Biochemist: The target is an HTH crp-type domain-containing protein from Pseudomonadaceae, and the starting design is a 70-residue minibinder.

Target: MDAKPKVCRTAPLKCCECSQRRICLPATLLDDELRYLQGSIRHNRCLARQQHLFRANEPATHVYALRSGSLKSYLTGIGGKELITGFVFPGELVGLDVFAGERSGCHVVALESSTVCAIPVDALEELLSSSAQLRSNLFKSISHQLQVEQAHLRHSRESADQRFIAFVLDLSARFARRGLSPTRFTLPMTRAEIGSYLGLTTETVSRLFTRYRRLGLIESNAREICLLDVRSLWDAREALPQRAASLAE

Starting binder: SNNEAFYMLPDFDLEIPVKATDDIIEKMEKVVKENKVPDGDIVLLFKFENGKLSLTLYRVIDGKLYEIKR

Predicted structure:
């Protein structure tokens, strides 16, 4: 369907000069290890908005690190509906399925103009065999990804308000890790995409934005959000009852 | 050389090199029990066979390892 991502020359290939290096896979590598990894990448790959990086069931040949922009991951449901499984921000990895099987487990597509570093599996395997630091960095990435997936499974036990608050606080923390504002940031996804991710209708997501605006806890427009009182949002989430407790009545 | 493995325990800095043998899970479970690794913790196994890497995640429950599918 979509054309493969094109090689682009958007930034230097050196990981030591990348704004994401502190939190990315090559963090704290030895000079010769970093040089090997950089040599294997060769060029950034560019994605236009809505261009797929890869589709489910494609042969997996690379691991990708997002350098700029944002991506979503999804599964295709009946009727071709997108079931969003995650969002990806700079410094984060996709394509780790290559080490679990031969084919990708999901679709990954750009939410906006994006660049990725494409790391050939063979090069990564070679470096992982000799670099304890790289193995540690990969373990941390996988562990964080699993924690996010576990939190996502708790949706049946959480109210819509709890899911929404957790989502915006997660974005806040992820942007803060990248040196961006923890309280004012752009939402690269639509309300429908947020709804798909949280298991909520678009209408419910819109009502939640309105509710927390009226409470003085956020401001928002179509593509921007400002968290006016992060502590109160956190406290509100912790004070809400679990859905399972409500059903006991 | 081609049958190398490393497994990592929850503290990220603890890595144990081993031979990739048929009894590797049993060896890993022994270490998990000896170190009293808490239930719910994750163990990551890097296994290199003929230059190919496989990654397997395990969750610790009662000193035993259960594979986490991804």
């Amino acid at each position: 369907m979509d054309a493969k991502p094109k090689v682009c020359r958007t930034a230097p290939l050196k990981c030591c000069e990348c704004s994401q290096r502190r939190i990315c896979l090559p963090a704290t590598l030895l000079d010769d290890e970093l040089r090997y990894l950089q040599g294997s990448i060769r060029h950034n790959r560019c994605l236009a908005r809505q261009q797929h990086l890869f589709r489910a069931n494609e042969p997996a040949t690379h691991v990708y690190a997002l350098r700029s922009g944002s991506l979503k991951s999804y599964l295709t449901g009946i009727g071709g509906k997108e079931l969003i499984t995650g969002f990806v921000f700079p410094g984060e990895l996709v394509g780790l399925d290559v080490f679990a099987g031969e084919r990708s487990g999901c679709h990954v597509v750009a939410l906006e103009s994006s660049t990725v570093c494409a790391i050939p599996v063979d090069a990564l395997e070679e470096l992982l065999s000799s670099s304890a630091q790289l193995r540690s960095n990969l373990f941390k990435s996988i562990s964080h990804q699993l924690q996010v997936e576990q939190a996502h499974l708790r949706h049946s036990r959480e109210s819509a308000d709890q899911r929404f608050i957790a989502f915006v606080l997660d974005l806040s923390a992820r942007f803060a890790r990248r040196g961006l504002s923890p309280t004012r940031f752009t939402l690269p996804m639509t309300r429908a995409e947020i709804g798909s991710y949280l298991g909520l209708t678009t209408e419910t997501v819109s009502r939640l934005f309105t509710r927390y605006r009226r409470l003085g806890l956020i401001e928002s427009n179509a593509r921007e959000i400002c968290l006016l009182d992060v502590r109160s949002l956190w406290d509100a989430r912790e004070a809400l009852p679990q859905r399972a407790a409500s059903l006991a009545e | 050389s081609n049958n190398e493995a490393f497994y990592m325990l929850p503290d990220f800095d603890l890595e144990i090199p081993v031979k990739a043998t048929d009894d590797i899970i049993e060896k890993m479970e022994k270490v998990v029990k000896e170190n009293k690794v808490p239930d719910g913790d994750i163990v990551l196994l890097f296994k290199f066979e003929n230059g190919k890497l496989s990654l397997t995640l395990y969750r610790v429950i009662d000193g035993k390892l259960y594979e986490i599918k991804r």

How does the binder sit?

Structural biologist: All structures and binding changes here are computed predictions, not observations. The binder lays its strands against target helices. Its Phe6, Met8, Phe12, Leu44 and Phe46 cover the stretch from target Arg135 to Lys140, while its Phe48, Leu53 and Leu55 meet a patch around target Phe99 and Leu128. Throughout, residues numbered above 70 are the target's, and the rest are the binder's.

Biochemist: What happens with phenylalanine 6 to glutamate, glutamate 15 to aspartate and leucine 44 to methionine?

Structural biologist: This candidate is expected to reduce affinity, and it cannot be placed reliably. Originally, Phe6 rests against target Arg135, Glu15 forms a salt bridge with it, and Leu44 touches Phe139. Removing the ring and shortening the acid may loosen the hold on that arginine.

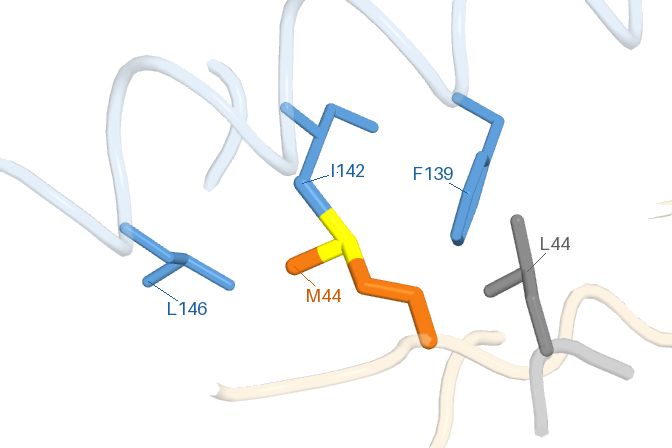
Leucine 44 to methionine, with the old side chain gray, the new one orange, and target Phe139, Ile142 and Leu146 blue. Each close-up shows one of several predicted models, with close polar atoms joined by dashes; only those that persist from model to model count as bonds in the text.

Biochemist: And glutamate 15 to proline with threonine 21 to aspartate?

Structural biologist: The pair is expected to enhance affinity, so this becomes the parent, the design that later candidates build on. Position 15 trades its salt bridge for packing against target Ser136 and Phe139, which may suit proline's nonpolar ring. The binder shifts, bringing Phe6 onto Phe139 and Met8 onto Lys140 and Ser143. Loop position 21 makes no lasting contact either way.

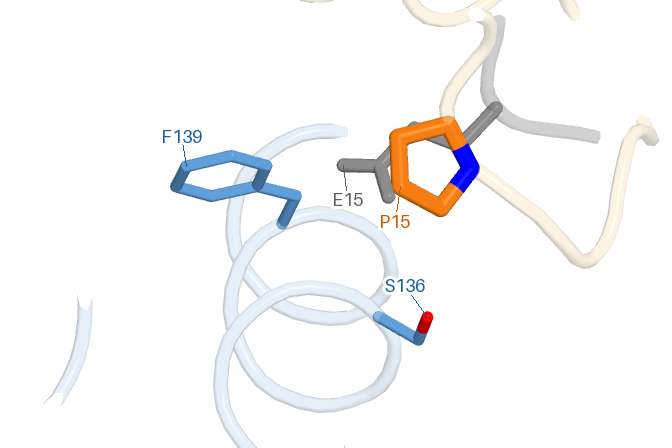
Glutamate 15 to proline beside target Ser136 and Phe139, with the old binder overlaid on the new pose.

Biochemist: What about proline 10 to glutamine, aspartate 11 to alanine and leucine 57 to lysine?

Structural biologist: They are expected to reduce affinity sharply. In the parent, loop residue Pro10 meets target Gln147 and Leu57 meets Leu146, while Asp11 has no steady partner. No dependable arrangement emerges, but a charge beside Leu146 could be costly.

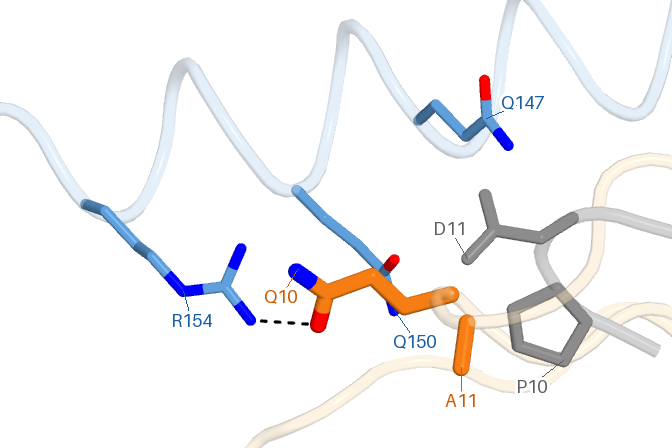
Proline 10 to glutamine and aspartate 11 to alanine, with target Gln147, Gln150 and Arg154.

Biochemist: How about phenylalanine 48 to valine and arginine 70 to glutamine?

Structural biologist: A large reduction in affinity is expected, with the binder's placement uncertain. Phe48, on the third strand, reaches target Leu128, Ser129, Arg135 and Phe139, and Arg70 leans on Ala100. Valine may be too short for that patch, though either substitution could contribute.

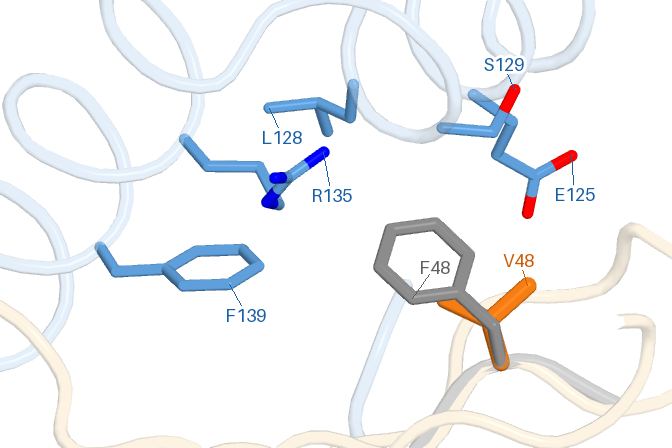
Phenylalanine 48 to valine, overlaid on the parent's pose near target Leu128, Arg135 and Phe139.

Biochemist: Suppose we take methionine 8 to serine, leucine 14 to lysine and isoleucine 42 to leucine?

Structural biologist: That is expected to reduce affinity. Ser8 only grazes the helix that Met8 packs against, and Lys14 loses a faint contact with target Ser136. As the binder shifts, position 42 moves its backbone hydrogen bond from Gln147 to Gln150. New salt bridges form elsewhere, but apparently do not repay the lost packing and the broken bridge from Asp13 to target Lys140.

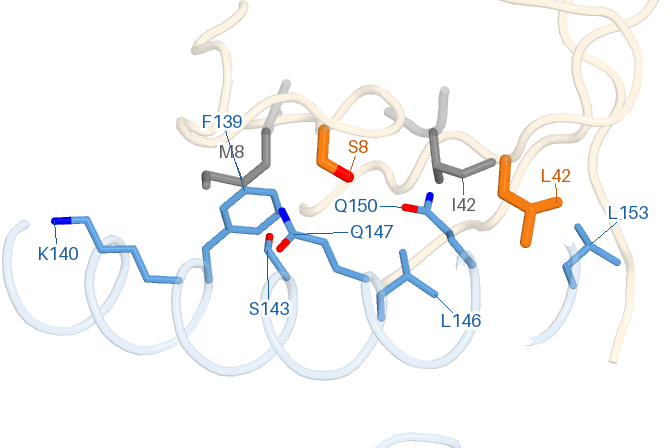
Isoleucine 42 to leucine and methionine 8 to serine, with target Phe139, Ser143, Gln147 and Gln150.

Biochemist: What of leucine 44 to threonine, lysine 52 to threonine and leucine 53 to histidine?

Structural biologist: These are expected to reduce affinity greatly, and no clear binding position emerges. Lys52 only brushes target Glu125, but Leu44 covers Ile142, Ser143 and Leu146, and Leu53 touches Phe99, Glu125 and Phe139. Polar replacements probably match these largely oily surfaces poorly.

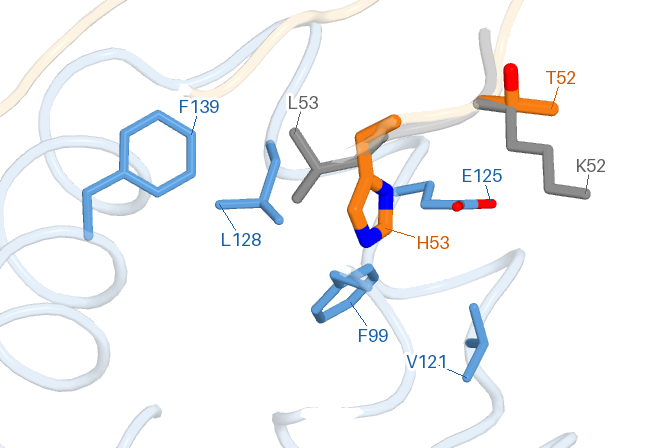
Leucine 53 to histidine and lysine 52 to threonine, overlaid on the parent's pose near target Phe99, Glu125 and Phe139.

Biochemist: And proline 10 to tyrosine with leucine 14 to isoleucine?

Structural biologist: Affinity is expected to be much reduced. The parent's Pro10 sits against target Gln147, while Leu14 hardly reaches Ser136. Losing proline's rigidity might unsettle the loop, but the new complex is too uncertain to tell.

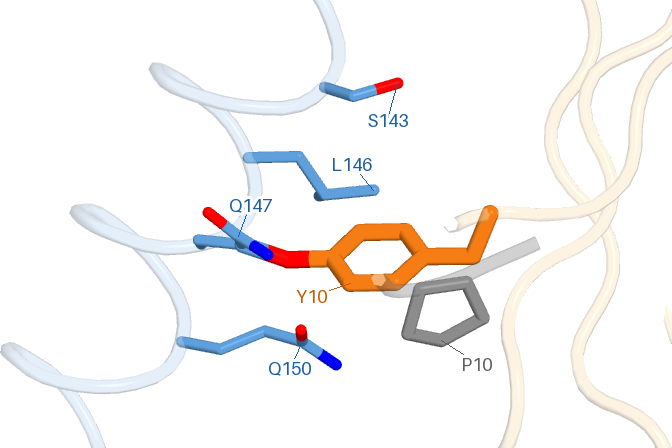
Proline 10 to tyrosine, with target Ser143, Leu146, Gln147 and Gln150.

Biochemist: How do lysine 52 to alanine, leucine 53 to lysine and leucine 57 to isoleucine fare?

Structural biologist: These fourth-strand substitutions are expected to reduce affinity steeply, leaving no trustworthy placement. Lysine would bring a charge to where Leu53 meets target Phe99 and Phe139, a plausible penalty. Different branching at 57 might also disturb the fit against Leu146.

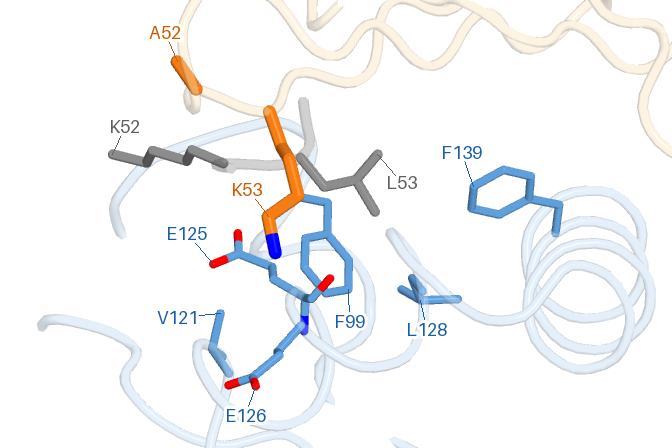
Leucine 53 to lysine and lysine 52 to alanine, overlaid on the parent's pose near target Phe99, Glu125 and Phe139.

Biochemist: What follows from proline 15 to glutamine and leucine 53 to valine?

Structural biologist: The candidate is expected to reduce affinity severely, and its contacts are unresolved. Both original residues touch target Phe139. Glutamine is more polar and valine has less reach, so each could leave that ring less well covered.

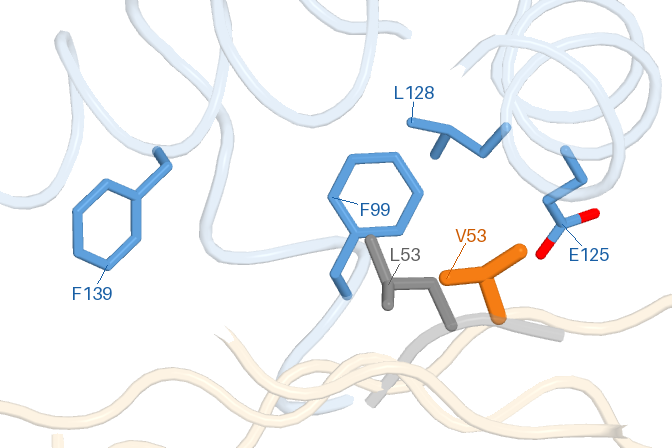
Leucine 53 to valine, with target Phe99, Glu125, Leu128 and Phe139.

Biochemist: And isoleucine 42 to leucine with arginine 59 to leucine?

Structural biologist: Strongly reduced affinity is expected, without a reliable pose. In the parent, Ile42 lies against target Gln147 and Gln150, and Arg59 hydrogen bonds to Gln150. Leucine at 59 removes a like charge near Arg154, but its side chain cannot make that bond, which may matter more.

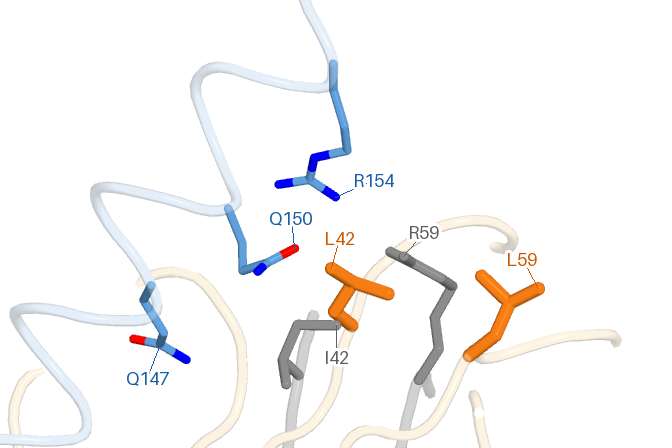
Isoleucine 42 to leucine and arginine 59 to leucine, with target Gln147, Gln150 and Arg154.

Biochemist: What do methionine 8 to tyrosine and leucine 14 to glutamate do?

Structural biologist: They are expected to reduce affinity. Tyr8 keeps target Ser143 but loses Phe139 and Lys140, and Glu14 finds no stable partner. The binder shifts, gaining salt bridges elsewhere while breaking the one from Asp13 to Lys140. Flexible methionine may follow this helix better than a rigid ring.

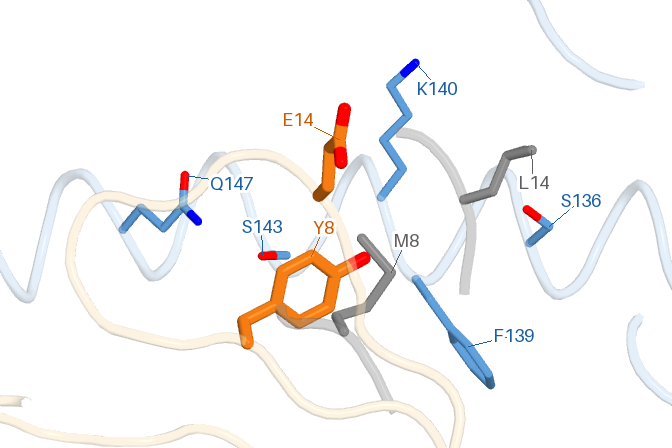
Methionine 8 to tyrosine and leucine 14 to glutamate, with target Ser136, Phe139, Lys140 and Ser143.

Biochemist: What about proline 15 to leucine, lysine 47 to methionine and leucine 55 to tyrosine?

Structural biologist: Together they are expected to enhance affinity, and all three pass into the new parent. Tyr55 keeps leucine's contacts with target Phe99 and Ala100, including the backbone hydrogen bond to Phe99, and extends to Ile142 and Leu146. Spanning those hydrophobic surfaces plausibly helps, although its effect is not isolated. Leu15 retains Ser136 and Phe139, and position 47 stays out of steady contact. Elsewhere, Asp11 gains a hydrogen bond to target Gln147 as Ile42 loses one.

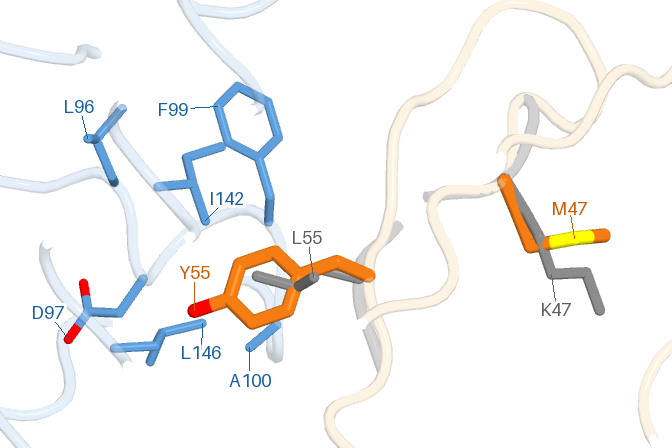
Leucine 55 to tyrosine and lysine 47 to methionine, with target Phe99, Ala100, Ile142 and Leu146.

Biochemist: On that parent, how about asparagine 2 to lysine and methionine 8 to tyrosine?

Structural biologist: Reduced affinity is expected. Position 2 has no steady partner, and Tyr8 touches target Lys140 and Ser143 just as methionine does. However, Pro10 loses Ser143 and Asp11 loses its bond to Gln147, suggesting that the ring disturbs the neighboring loop.

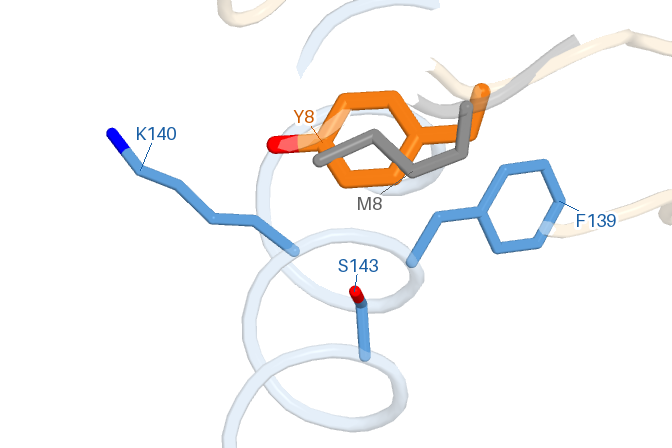
Methionine 8 to tyrosine, with target Phe139, Lys140 and Ser143.

Biochemist: And glutamate 4 to lysine, aspartate 22 to serine and tyrosine 55 to leucine?

Structural biologist: This set is expected to reduce affinity substantially. Leu55 holds target Phe99 but gives up Ala100, Ile142 and Leu146, and both Leu57 and Arg59 lose Gln150. That supports a role for tyrosine, but Lys4 may also hurt: it hydrogen bonds to the Ser129 backbone while bringing positive charge near Arg135. Position 22 remains off the interface.

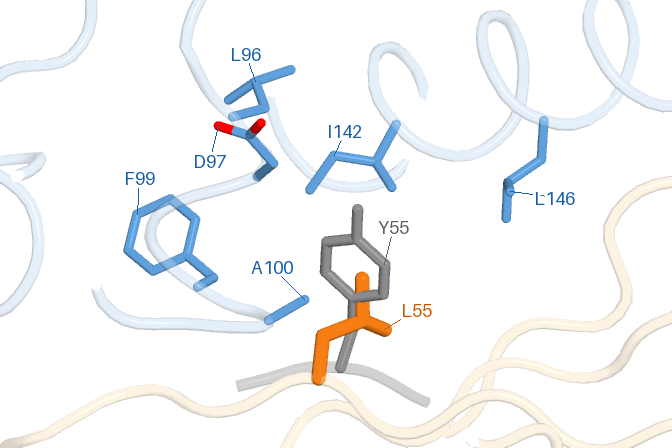
Tyrosine 55 to leucine, with target Phe99, Ala100, Ile142 and Leu146.

Biochemist: What comes of leucine 15 to arginine, leucine 53 to isoleucine and tyrosine 55 to isoleucine?

Structural biologist: They are expected to reduce affinity by a wide margin, and the binder finds no convincing seat. The original residues together cover target Phe99, Phe139, Ile142 and Leu146. Adding charge, changing branching and removing a ring could each disrupt that nonpolar packing.

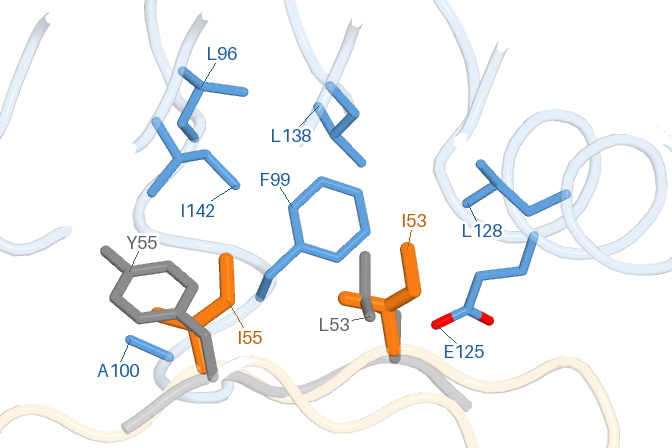
Tyrosine 55 to isoleucine and leucine 53 to isoleucine, with target Phe99, Leu128 and Ile142.

Biochemist: How about aspartate 11 to valine and aspartate 21 to lysine?

Structural biologist: These loop substitutions are expected to reduce affinity greatly. Valine cannot keep the hydrogen bond from Asp11 to target Gln147, while position 21 has no lasting contact before or after. The binder also becomes more positive opposite a helix bearing several basic residues, which may hurt. The contacts alone hardly explain so large a change.

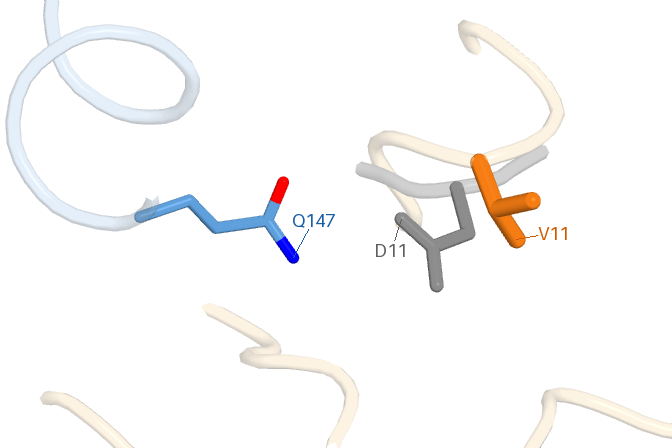
Aspartate 11 to valine, with target Gln147.

Biochemist: And asparagine 2 to lysine with phenylalanine 48 to leucine?

Structural biologist: This candidate is expected to enhance affinity and becomes the parent. Lys2 stays clear of the target. Leu48 keeps target Leu128 but releases Arg135 and Phe139, Leu53 gains Leu128, and Tyr55 loses its backbone bond to Phe99. Leucine may let its neighbors settle around Leu128, though the contacts offer no clear explanation.

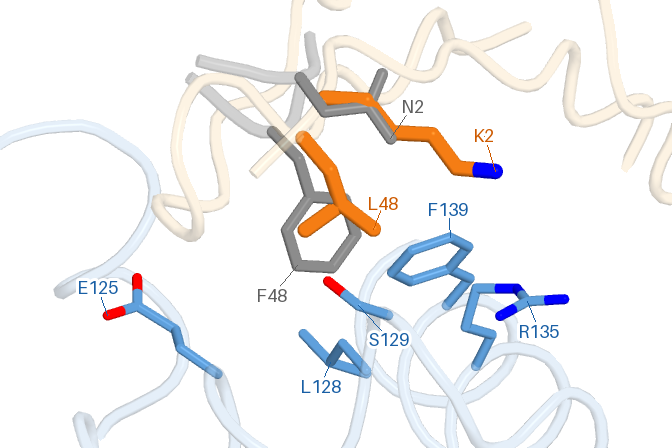
Phenylalanine 48 to leucine and asparagine 2 to lysine, with target Leu128, Arg135 and Phe139.

Biochemist: What about proline 10 to phenylalanine and leucine 57 to glutamine?

Structural biologist: The pair is expected to reduce affinity sharply. Phe10 loses proline's contacts with target Ser143 and Gln147, and the Asp11 hydrogen bond goes too, perhaps because the loop changes shape. Gln57 keeps Leu146 but loses Gln150, while Ile68 and Arg70 lose packing on the same helix.

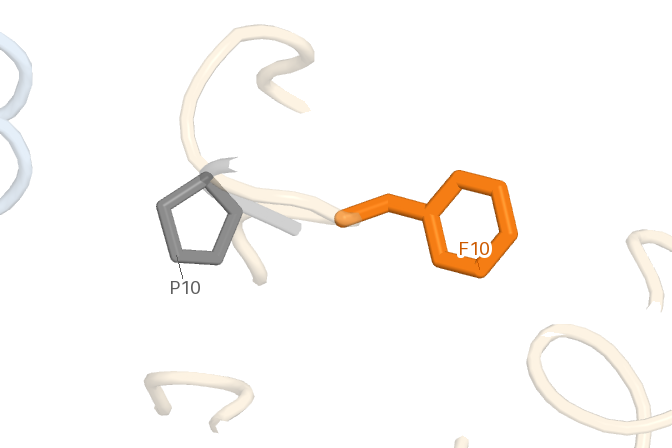
Proline 10 to phenylalanine, with the old binder overlaid on the new pose.

Biochemist: Which design comes out best overall?

Structural biologist: The current parent, which is expected to enhance affinity greatly over the start. It carries asparagine 2 to lysine, glutamate 15 to leucine, threonine 21 to aspartate, lysine 47 to methionine, phenylalanine 48 to leucine and leucine 55 to tyrosine. Its interface is predicted with confidence.

Final binder: SKNEAFYMLPDFDLLIPVKADDDIIEKMEKVVKENKVPDGDIVLLFMLENGKLSYTLYRVIDGKLYEIKR

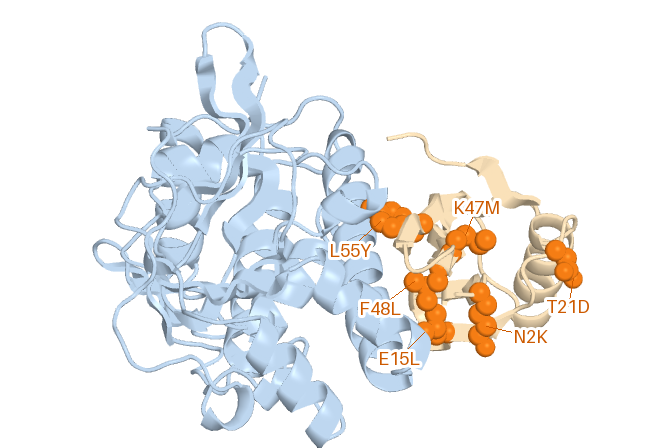
The whole final complex, with the target pale blue, the binder pale orange and side chains that differ from the start as orange spheres.

Biochemist: So what does this target want from a binder?

Structural biologist: The predictions favor a hydrophobic center, though the grouped substitutions make each preference an inference. That means leucines at 48 and 53 against target Leu128, tyrosine at 55 spanning Phe99 to Leu146, and Phe6, Phe46 and a nonpolar residue at 15 around Phe139. Further along that helix, they favor flexible methionine at 8, proline at 10 and leucines at 44 and 57. Polar partners line the rim: binder Asp11 with target Gln147, Asp13 with Lys140, Lys52 with Glu125, Arg59 with Gln150 and Arg70 with Glu149. They disfavor candidates that put polar or charged side chains into the center, valine at 48 or 53, serine or tyrosine at 8, or replacements for the loop's Pro10 and Asp11.